# Tuning a minibinder against Moraxella DNA polymerase III subunit beta

The target was DNA polymerase III subunit beta from Moraxella.

Target sequence: MSKTTIHKIPLQVLLASAIFVPSSDVRPYLTYIKVEKGYVTSTNGHCLFKCDIDGLDKELDLFIHPHQIKLLCVGVKAKDKKGDVTIEVTENDEKSVVVMRFDKNATTFDSVNVGRFPNPNRVIPSDDKVTNEMVTLNWDYMAKMQKAGKILGNLTPPSIKSTGKNKPALIDFGEIKFKAVGLVMPIKEW

Starting binder: MSEEVLRQARQLREQGKPDLAAALEEVAALAEEDGLDVRVFVNEQGVIVLQYPDGTRLLMRIDRRR

Predicted complex (target, then binder):
């Protein structure tokens, strides 16, 4: 007996998350966008993106390859890359088939558990850990955060909140309609 | 861009399917830009296929134009 569920995730969130997905990694699960527990996560092991999606089924659990998102955007102009991606999951006894739709495009793939994705909630520090301590950050990772902020519709560059020497820095995307946060490990200092 | 993609795009345009032809060309350009080792083509059902040498496929469809 098959069952179909329908979900929506903003395209801007999927595009922003894709920025942090490495093209290759010895840990294959990092080469995907993870959707689980009502949020979207991506990481290259040095920086991380997480966005909570209001109303998303907390049981939805998917690995999405970033090329799926690129294919959905074929023929779509930059100004039109907003609104929701519809995600249709059809489960049967053997597998789950995913159809993603945006604009005039649809992609289809089998849902596969690629491995154990890092839990973002274990690495994102609480706001009460924010300090004034200066840290050195990798500019390549900060460029990714700036690019993500633009996709998410920020009006000002993302701000940085240090949580201490050799501890994750929080990236605040500012006034946006998405509950997104970034995280960057600073350059190690002795 | 492969000669297969160019021939299929011309054929699709002759068949009155210019949006599918343009999408096929854009998918082929995306695959080349990202360095994917894939064959890109349109199958008999009008689905754009990116097929890896091991047989793995990425599938993309264009819904009906309005």
């Amino acid at each position: 007996m098959s069952k179909t569920t329908i979900h929506k995730i903003p395209l801007q969130v999927l595009l922003a998350s894709a920025i942090f997905v490495p093209s290759s990694d010895v840990r294959p699960y990092l080469t995907y966008i993870k959707v689980e527990k009502g949020y979207v996560t991506s990481t290259n092991g040095h920086c991380l993106f997480k966005c909570d999606i209001d109303g998303l089924d907390k049981e939805l659990d998917l690995f999405i390859h970033p090329h799926q998102i690129k294919l959905l955007c074929v023929g779509v102009k930059a100004k039109d890359k907003k609104g929701d991606v519809t995600i249709e999951v059809t489960e049967n006894d053997e597998k789950s088939v995913v159809v993603m739709r945006f604009d005039k495009n649809a992609t289809t793939f089998d849902s596969v558990n690629v491995g154990r994705f890092p839990n973002p909630n274990r690495v994102i520090p609480s706001d009460d850990k924010v300090t004034n301590e200066m840290v050195t950050l990798n500019w390549d990772y900060m460029a990714k955060m700036q690019k993500a902020g633009k996709i998410l519709g920020n009006l000002t560059p993302p701000s940085i909140k240090s949580t201490g020497k050799n501890k994750p820095a929080l990236i605040d995307f500012g006034e946006i309609k998405f509950k997104a946060v970034g995280l960057v490990m600073p350059i190690k200092e002795w | 861009m492969s000669e297969e993609v160019l021939r299929q795009a011309r054929q699709l345009r002759e068949q009155g399917k210019p949006d599918l032809a343009a999408a096929l060309e854009e998918v082929a350009a995306l695959a080349e830009e990202d360095g994917l080792d894939v064959r890109v083509f349109v199958n008999e059902q009008g689905v754009i296929v990116l097929q890896y040498p091991d047989g793995t496929r990425l599938l993309m469809r264009i819904d009906r134009r309005r």

Every structure and outcome here came from computational prediction, and none was measured in a lab.

## The binder's third strand and the loop at position 36

The first candidate, p.Arg61Glu, was predicted to rank below the parent, which was still the starting design. Binder Arg61, in the third strand, made a backbone-to-backbone hydrogen bond with target Ala106, and glutamate kept it. The contacts therefore did not explain the cost of reversing the charge. Arginine stayed.

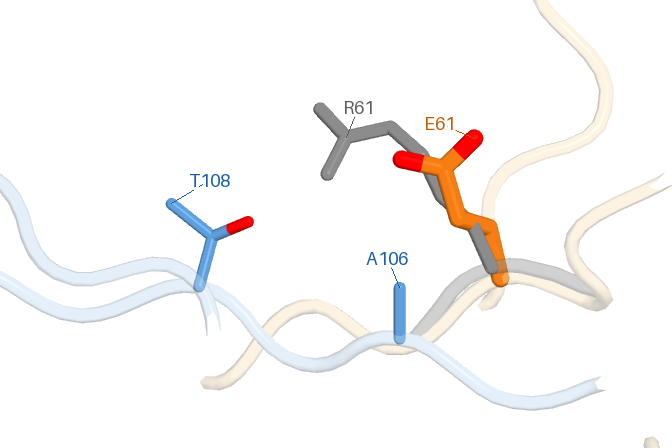
Close-up of p.Arg61Glu near target Ala106 and Thr108, with the old side chain in gray, the new one in orange and target residues in blue. Here and below, any dashes link polar atoms that lie close in one sampled model; a bond that most other predictions lack is treated as absent in the text.

With p.Arg61Asp/p.Ile62Asp installed, the binder was predicted to be far inferior. In the parent, Arg61 bonded to target Ala106 and Ile62 grazed target Lys104 and Asn105, but this candidate could not be placed reliably on the target. Aspartate is a poor strand former, so two in a row may have unsettled the pairing edge. Neither change could be blamed alone, and both were dropped.

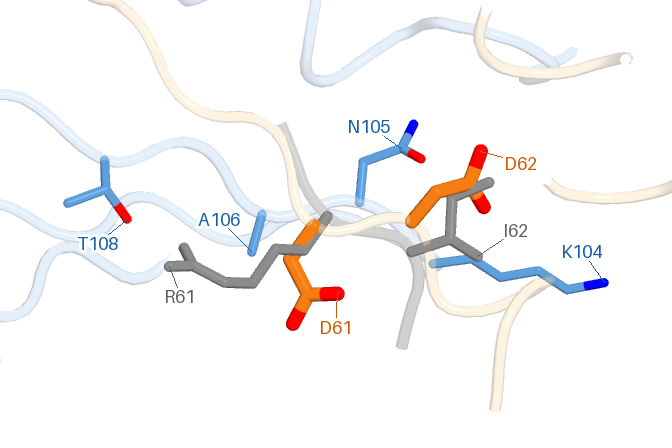
Close-up of p.Arg61Asp/p.Ile62Asp with target Lys104, Asn105, Ala106 and Thr108.

The predicted effect of p.Leu58Thr/p.Leu59Thr on binding was strongly favorable. Binder position 58 traded packing against target Leu71 for a hydrogen bond to target Gln68, while position 59 kept its backbone bond with target Thr108. Binder Val27 and Leu50 lost their packing against target Val74 and Leu71, respectively. Threonine branches close to the backbone and suits strands, so the pair may have steadied this edge while adding a polar contact. The credit could not be divided, and both changes entered the new parent.

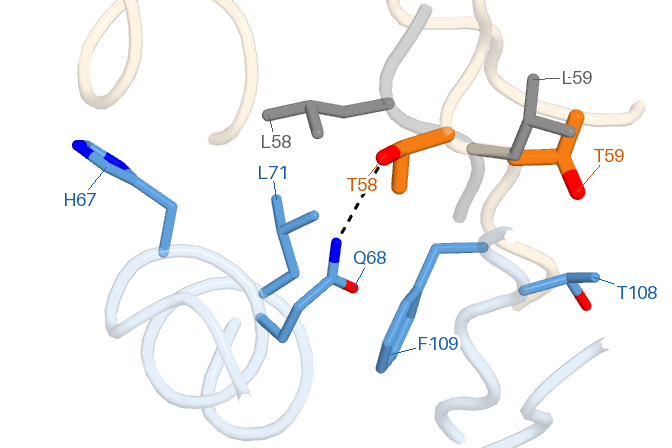
Close-up of p.Leu58Thr/p.Leu59Thr with target His67, Gln68, Leu71, Thr108 and Phe109.

Given p.Leu36Gln/p.Thr59Asn, the model expected diminished binding. Binder Leu36, in a loop, had rested against target His67, whereas glutamine only brushed target His65. Asn59 preserved the backbone bond with target Thr108. Elsewhere, binder Leu50 regained target Leu71 and binder Tyr52 bonded to target His67. Lost loop packing or asparagine's weaker strand preference could have outweighed those gains. The parent was retained.

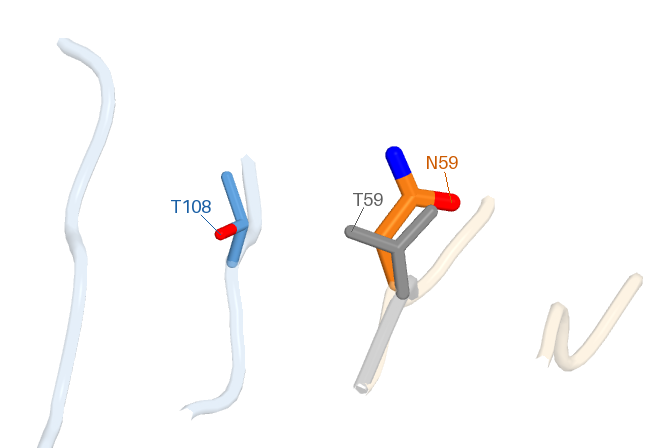
Close-up of p.Thr59Asn with target Thr108.

## The second helix, second strand and nearby loops

The prediction for p.Ala23Lys placed it below the parent. Binder Ala23, in the second helix, had hardly reached target Val74. Lysine packed against that valine and hydrogen-bonded to its backbone and to target Asn105, while binder Asp63 gained a salt bridge with target Arg101. However, binder Glu26 lost its bond to the backbone of target Gly75. Confining a flexible, charged side chain may have cost more than the new contacts returned, and alanine stayed.

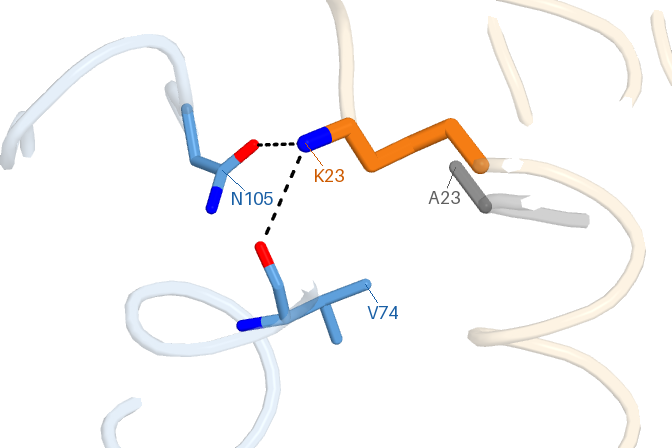
Close-up of p.Ala23Lys with target Val74 and Asn105.

With p.Leu50Gln in place, the model predicted a superior binder. Leu50, in the binder's second strand, had only skimmed target Leu71 in this parent, whereas glutamine hydrogen-bonded to target His67. Binder Thr58 exchanged its bond with target Gln68 for packing against target Phe109, and binder Met60 came away from target Leu71. An amide probably suited the spot beside the histidine better than an underused leucine. This candidate became the parent.

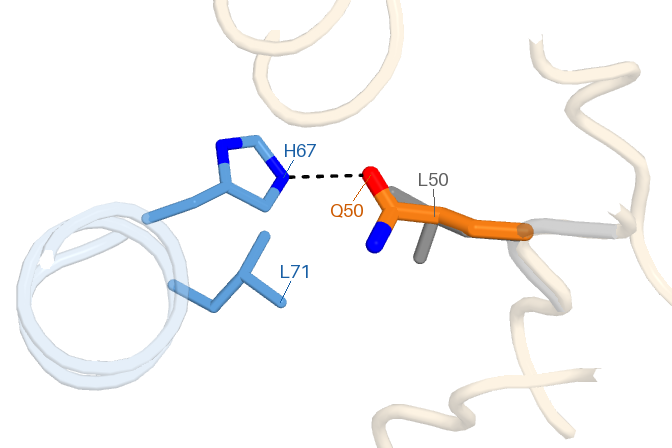
Close-up of p.Leu50Gln with target His67 and Leu71.

The computed effect of p.Leu36Asn/p.Asp63Tyr was strongly unfavorable. Binder Asn36 made no lasting contact where leucine had covered target His67. In another binder loop, Tyr63 kept the backbone bond with target Lys104 but shifted its packing from that lysine to target Ala106. Binder Gln50 and Met60 gained packing against target Leu71, and Thr58 swung back from target Phe109 to Gln68, while binder Asp34 lost packing against target Lys70. Uncovering the histidine was a plausible cause, though the tyrosine could also have contributed. Neither change was kept.

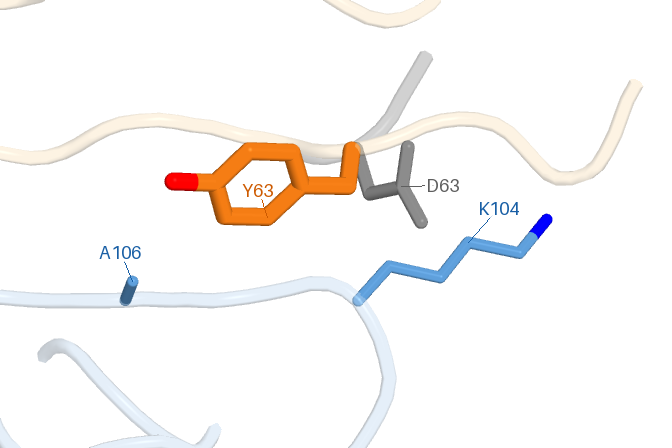
Close-up of p.Asp63Tyr with target Lys104 and Ala106.

## The surface around target Leu71 and Val74

Given p.Met60Leu, binding was expected to improve. Leucine in the binder's third strand packed against the same target residues as methionine: Val74, Asn105 and Thr107. Binder Gln50 gained packing against target Leu71, and Thr59 added another hydrogen bond to target Thr108, although binder Arg61 now lay near the like-charged target Arg101. Leucine is hydrophobic but less flexible than methionine, so it may have seated the strand more firmly. The change was carried into the parent.

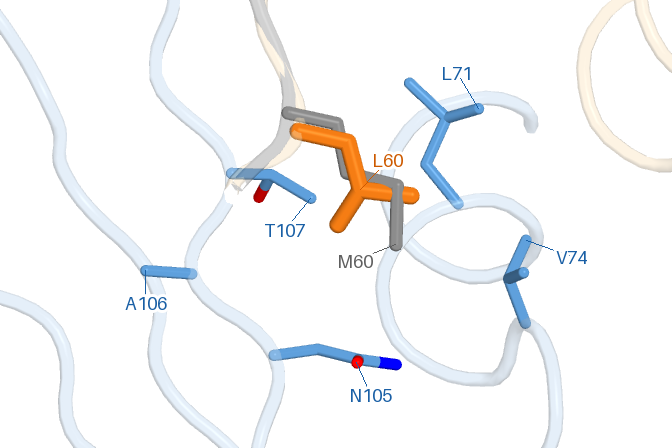
Close-up of p.Met60Leu with target Leu71, Val74, Asn105, Ala106 and Thr107.

The model put p.Gln50Asn about level with the parent. Binder Gln50 had bonded to target His67 and packed against both it and target Leu71, but the shorter asparagine scarcely reached either. Binder Asp34 picked up packing against the histidine, and Thr59 lost its extra bond to target Thr108. Glutamine's hydrogen bond thus looked dispensable, and its earlier benefit may have come partly from simply making this position polar. Gln50 remained.

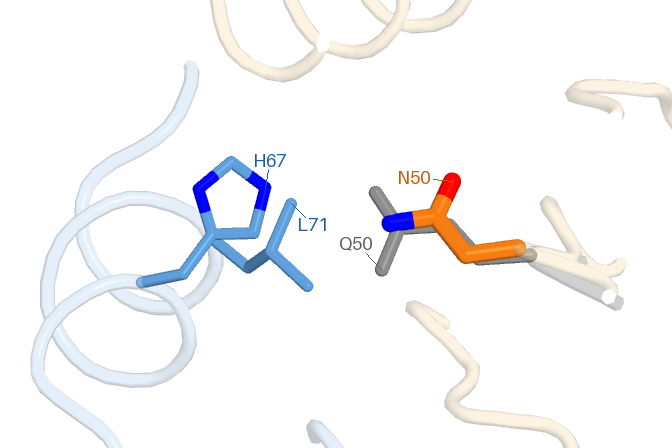
Close-up of p.Gln50Asn with target His67 and Leu71.

Carrying p.Val27Phe/p.Gln50Ser, the binder was predicted to be much poorer. Val27, in the binder's second helix, had packed against target Leu71, which Gln50 also touched alongside target His67. The candidate yielded no trustworthy bound arrangement. A phenyl ring might have crowded a space that fitted valine, or serine might have been too small, and the pairing left that unresolved. Both were discarded.

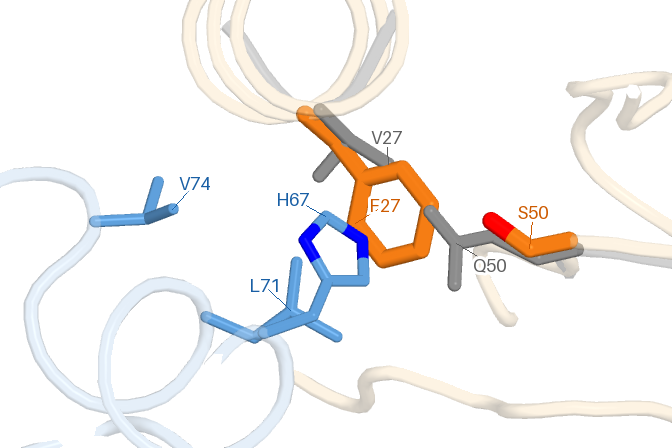
Close-up of p.Val27Phe/p.Gln50Ser with target His67, Leu71 and Val74.

For p.Leu30Thr/p.Leu36Gln, the predicted effect on binding was heavily unfavorable. Binder Thr30 kept leucine's packing against target Lys70 and added target His67, and Gln36 still lay against that histidine. Binder Gln50 lost its packing there and Thr59 its extra bond to target Thr108, while Arg61 moved away from target Arg101. These shifts hardly explained so large a drop. Threonine's poor fit in helices, or the replacement of two hydrophobic side chains with polar ones, may have mattered more. The leucines stayed.

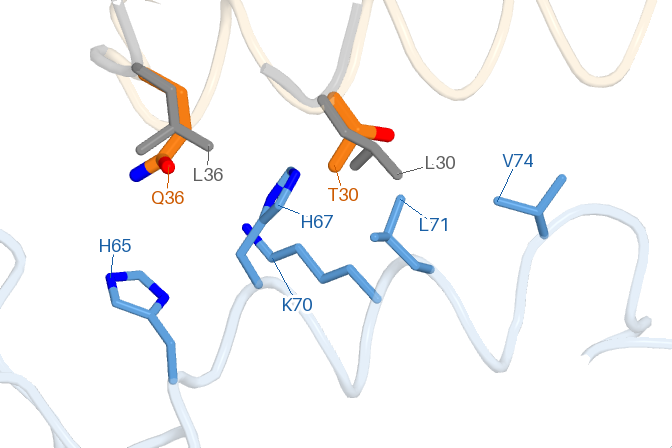
Close-up of p.Leu30Thr/p.Leu36Gln with target His65, His67, Lys70, Leu71 and Val74.

Given p.Leu60Lys, the model expected sharply diminished binding. The binder's leucine had nestled against target Val74, Asn105 and Thr107, while lysine left all of them and merely grazed target Ala106. Binder Gln50 and Thr58 also lost their packing against target His67 and Phe109, respectively. Together with leucine's advantage over methionine, this suggested a site that preferred a compact hydrophobic group and tolerated charge poorly. Leu60 was retained.

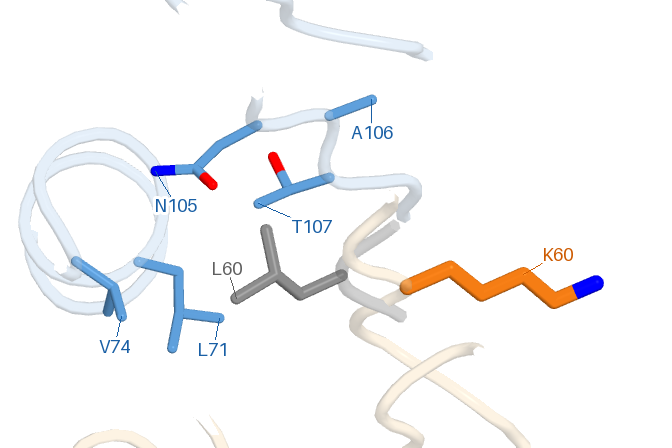
Close-up of p.Leu60Lys with target Leu71, Val74, Asn105, Ala106 and Thr107.

## The end of the third strand and the face of the second helix

In the prediction, p.Ile62Thr ranked roughly even with the parent. Binder Ile62 had sat at the fringe of target Lys104 and Asn105, and threonine formed a hydrogen bond with the asparagine. Binder Arg64 gained a bond to the backbone of target Val74, Thr59 lost its extra bond to target Thr108, and Arg61 drew away from target Arg101. Both isoleucine and threonine suit strands, which may explain the tolerance. The change was not adopted.

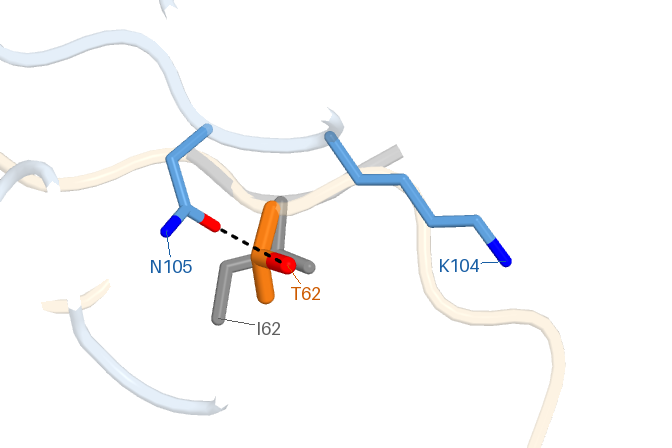
Close-up of p.Ile62Thr with target Lys104 and Asn105.

With p.Glu26Asp installed, the model predicted an essentially equivalent binder. Glu26, in the binder's second helix, had packed against target Val74 and bonded to the backbone of target Gly75. The shorter aspartate lost the bond and only brushed the valine, which suggested that these contacts contributed little. The parent kept glutamate.

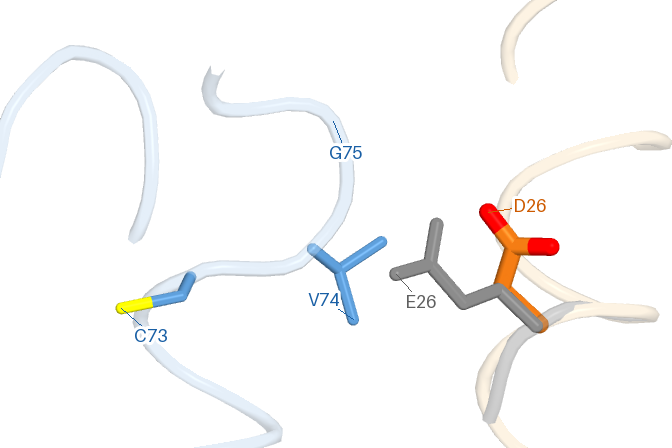
Close-up of p.Glu26Asp with target Cys73, Val74 and Gly75.

The computed effect of p.Ala31Ser on binding was about nil. In the binder's second helix, alanine and serine alike made only marginal contact with target His67. Binder Gln50 lost packing against that histidine and Thr59 its extra bond to target Thr108, without evident cost. Either small side chain apparently fitted, and alanine remained.

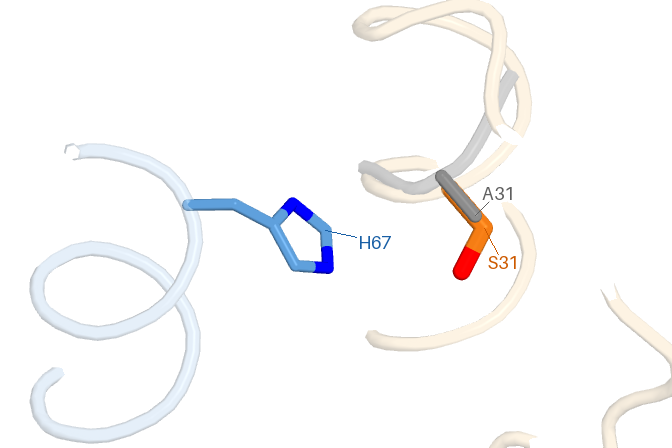
Close-up of p.Ala31Ser with target His67.

Given p.Glu26Gln/p.Asp34His, predicted binding was greatly diminished. Binder Gln26 still packed against target Val74 but lost the bond to target Gly75. Binder His34 kept aspartate's hydrogen bond to target His67 and packed against it and target Lys70, but the salt bridge to that lysine disappeared. Binder Gln50 also lost packing against the target histidine. Since Asp26 had shed the Gly75 bond harmlessly, the missing salt bridge was the likelier cause, although both changes removed a negative charge and neither was tried alone. The parent stood.

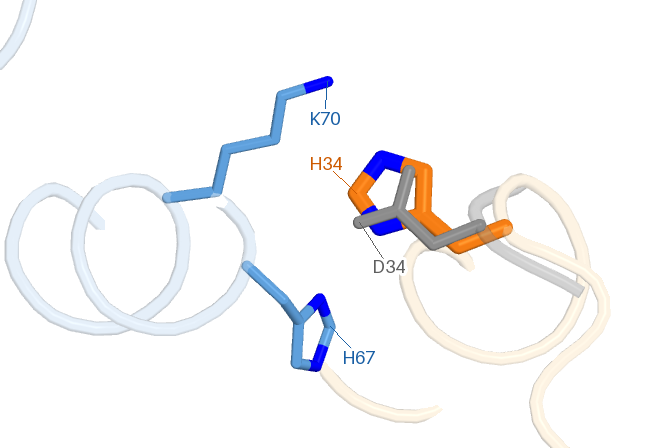
Close-up of p.Asp34His with target His67 and Lys70.

## The whole interface

The best design carried p.Leu50Gln/p.Leu58Thr/p.Leu59Thr/p.Met60Leu. It was predicted to rank far above the start, with a confidently modelled interface.

Final binder: MSEEVLRQARQLREQGKPDLAAALEEVAALAEEDGLDVRVFVNEQGVIVQQYPDGTRTTLRIDRRR

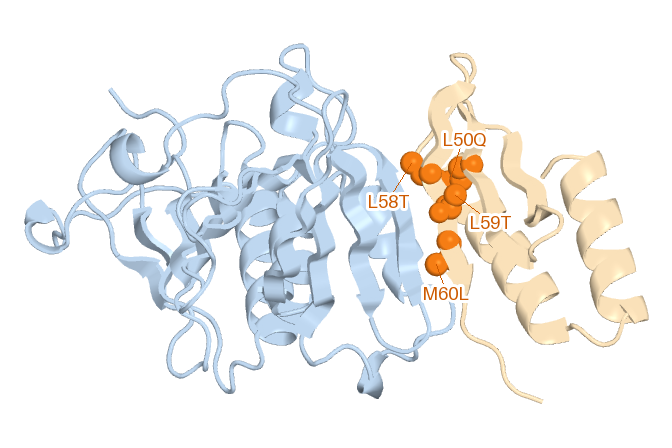
The whole final complex, with the target in pale blue, the binder in pale orange and side chains that differ from the start as orange spheres.

The predictions favored a binder strand whose backbone at positions 59, 61 and 63 paired with target Thr108, Ala106 and Lys104. Along it, they preferred threonines at 58 and 59, introduced together, and a compact hydrophobic leucine at 60 against target Val74, Asn105 and Thr107. Lysine at 60 and acidic replacements for Arg61 were disfavored, even though that arginine ended up near target Arg101.

Against the target's helix, the predictions favored an amide at binder position 50, beside target His67 and Leu71. The best design also kept Val27 on target Leu71, Leu30 on target Lys70 and Leu36 on target His67, with binder Glu33 and Asp34 forming salt bridges to the lysine. Candidates that enlarged Val27, made those leucines polar or removed Asp34's charge all fared worse, though always alongside another change. Conservative swaps at binder positions 26, 31 and 62 made little predicted difference, while lysine at 23 was disfavored despite its added contacts.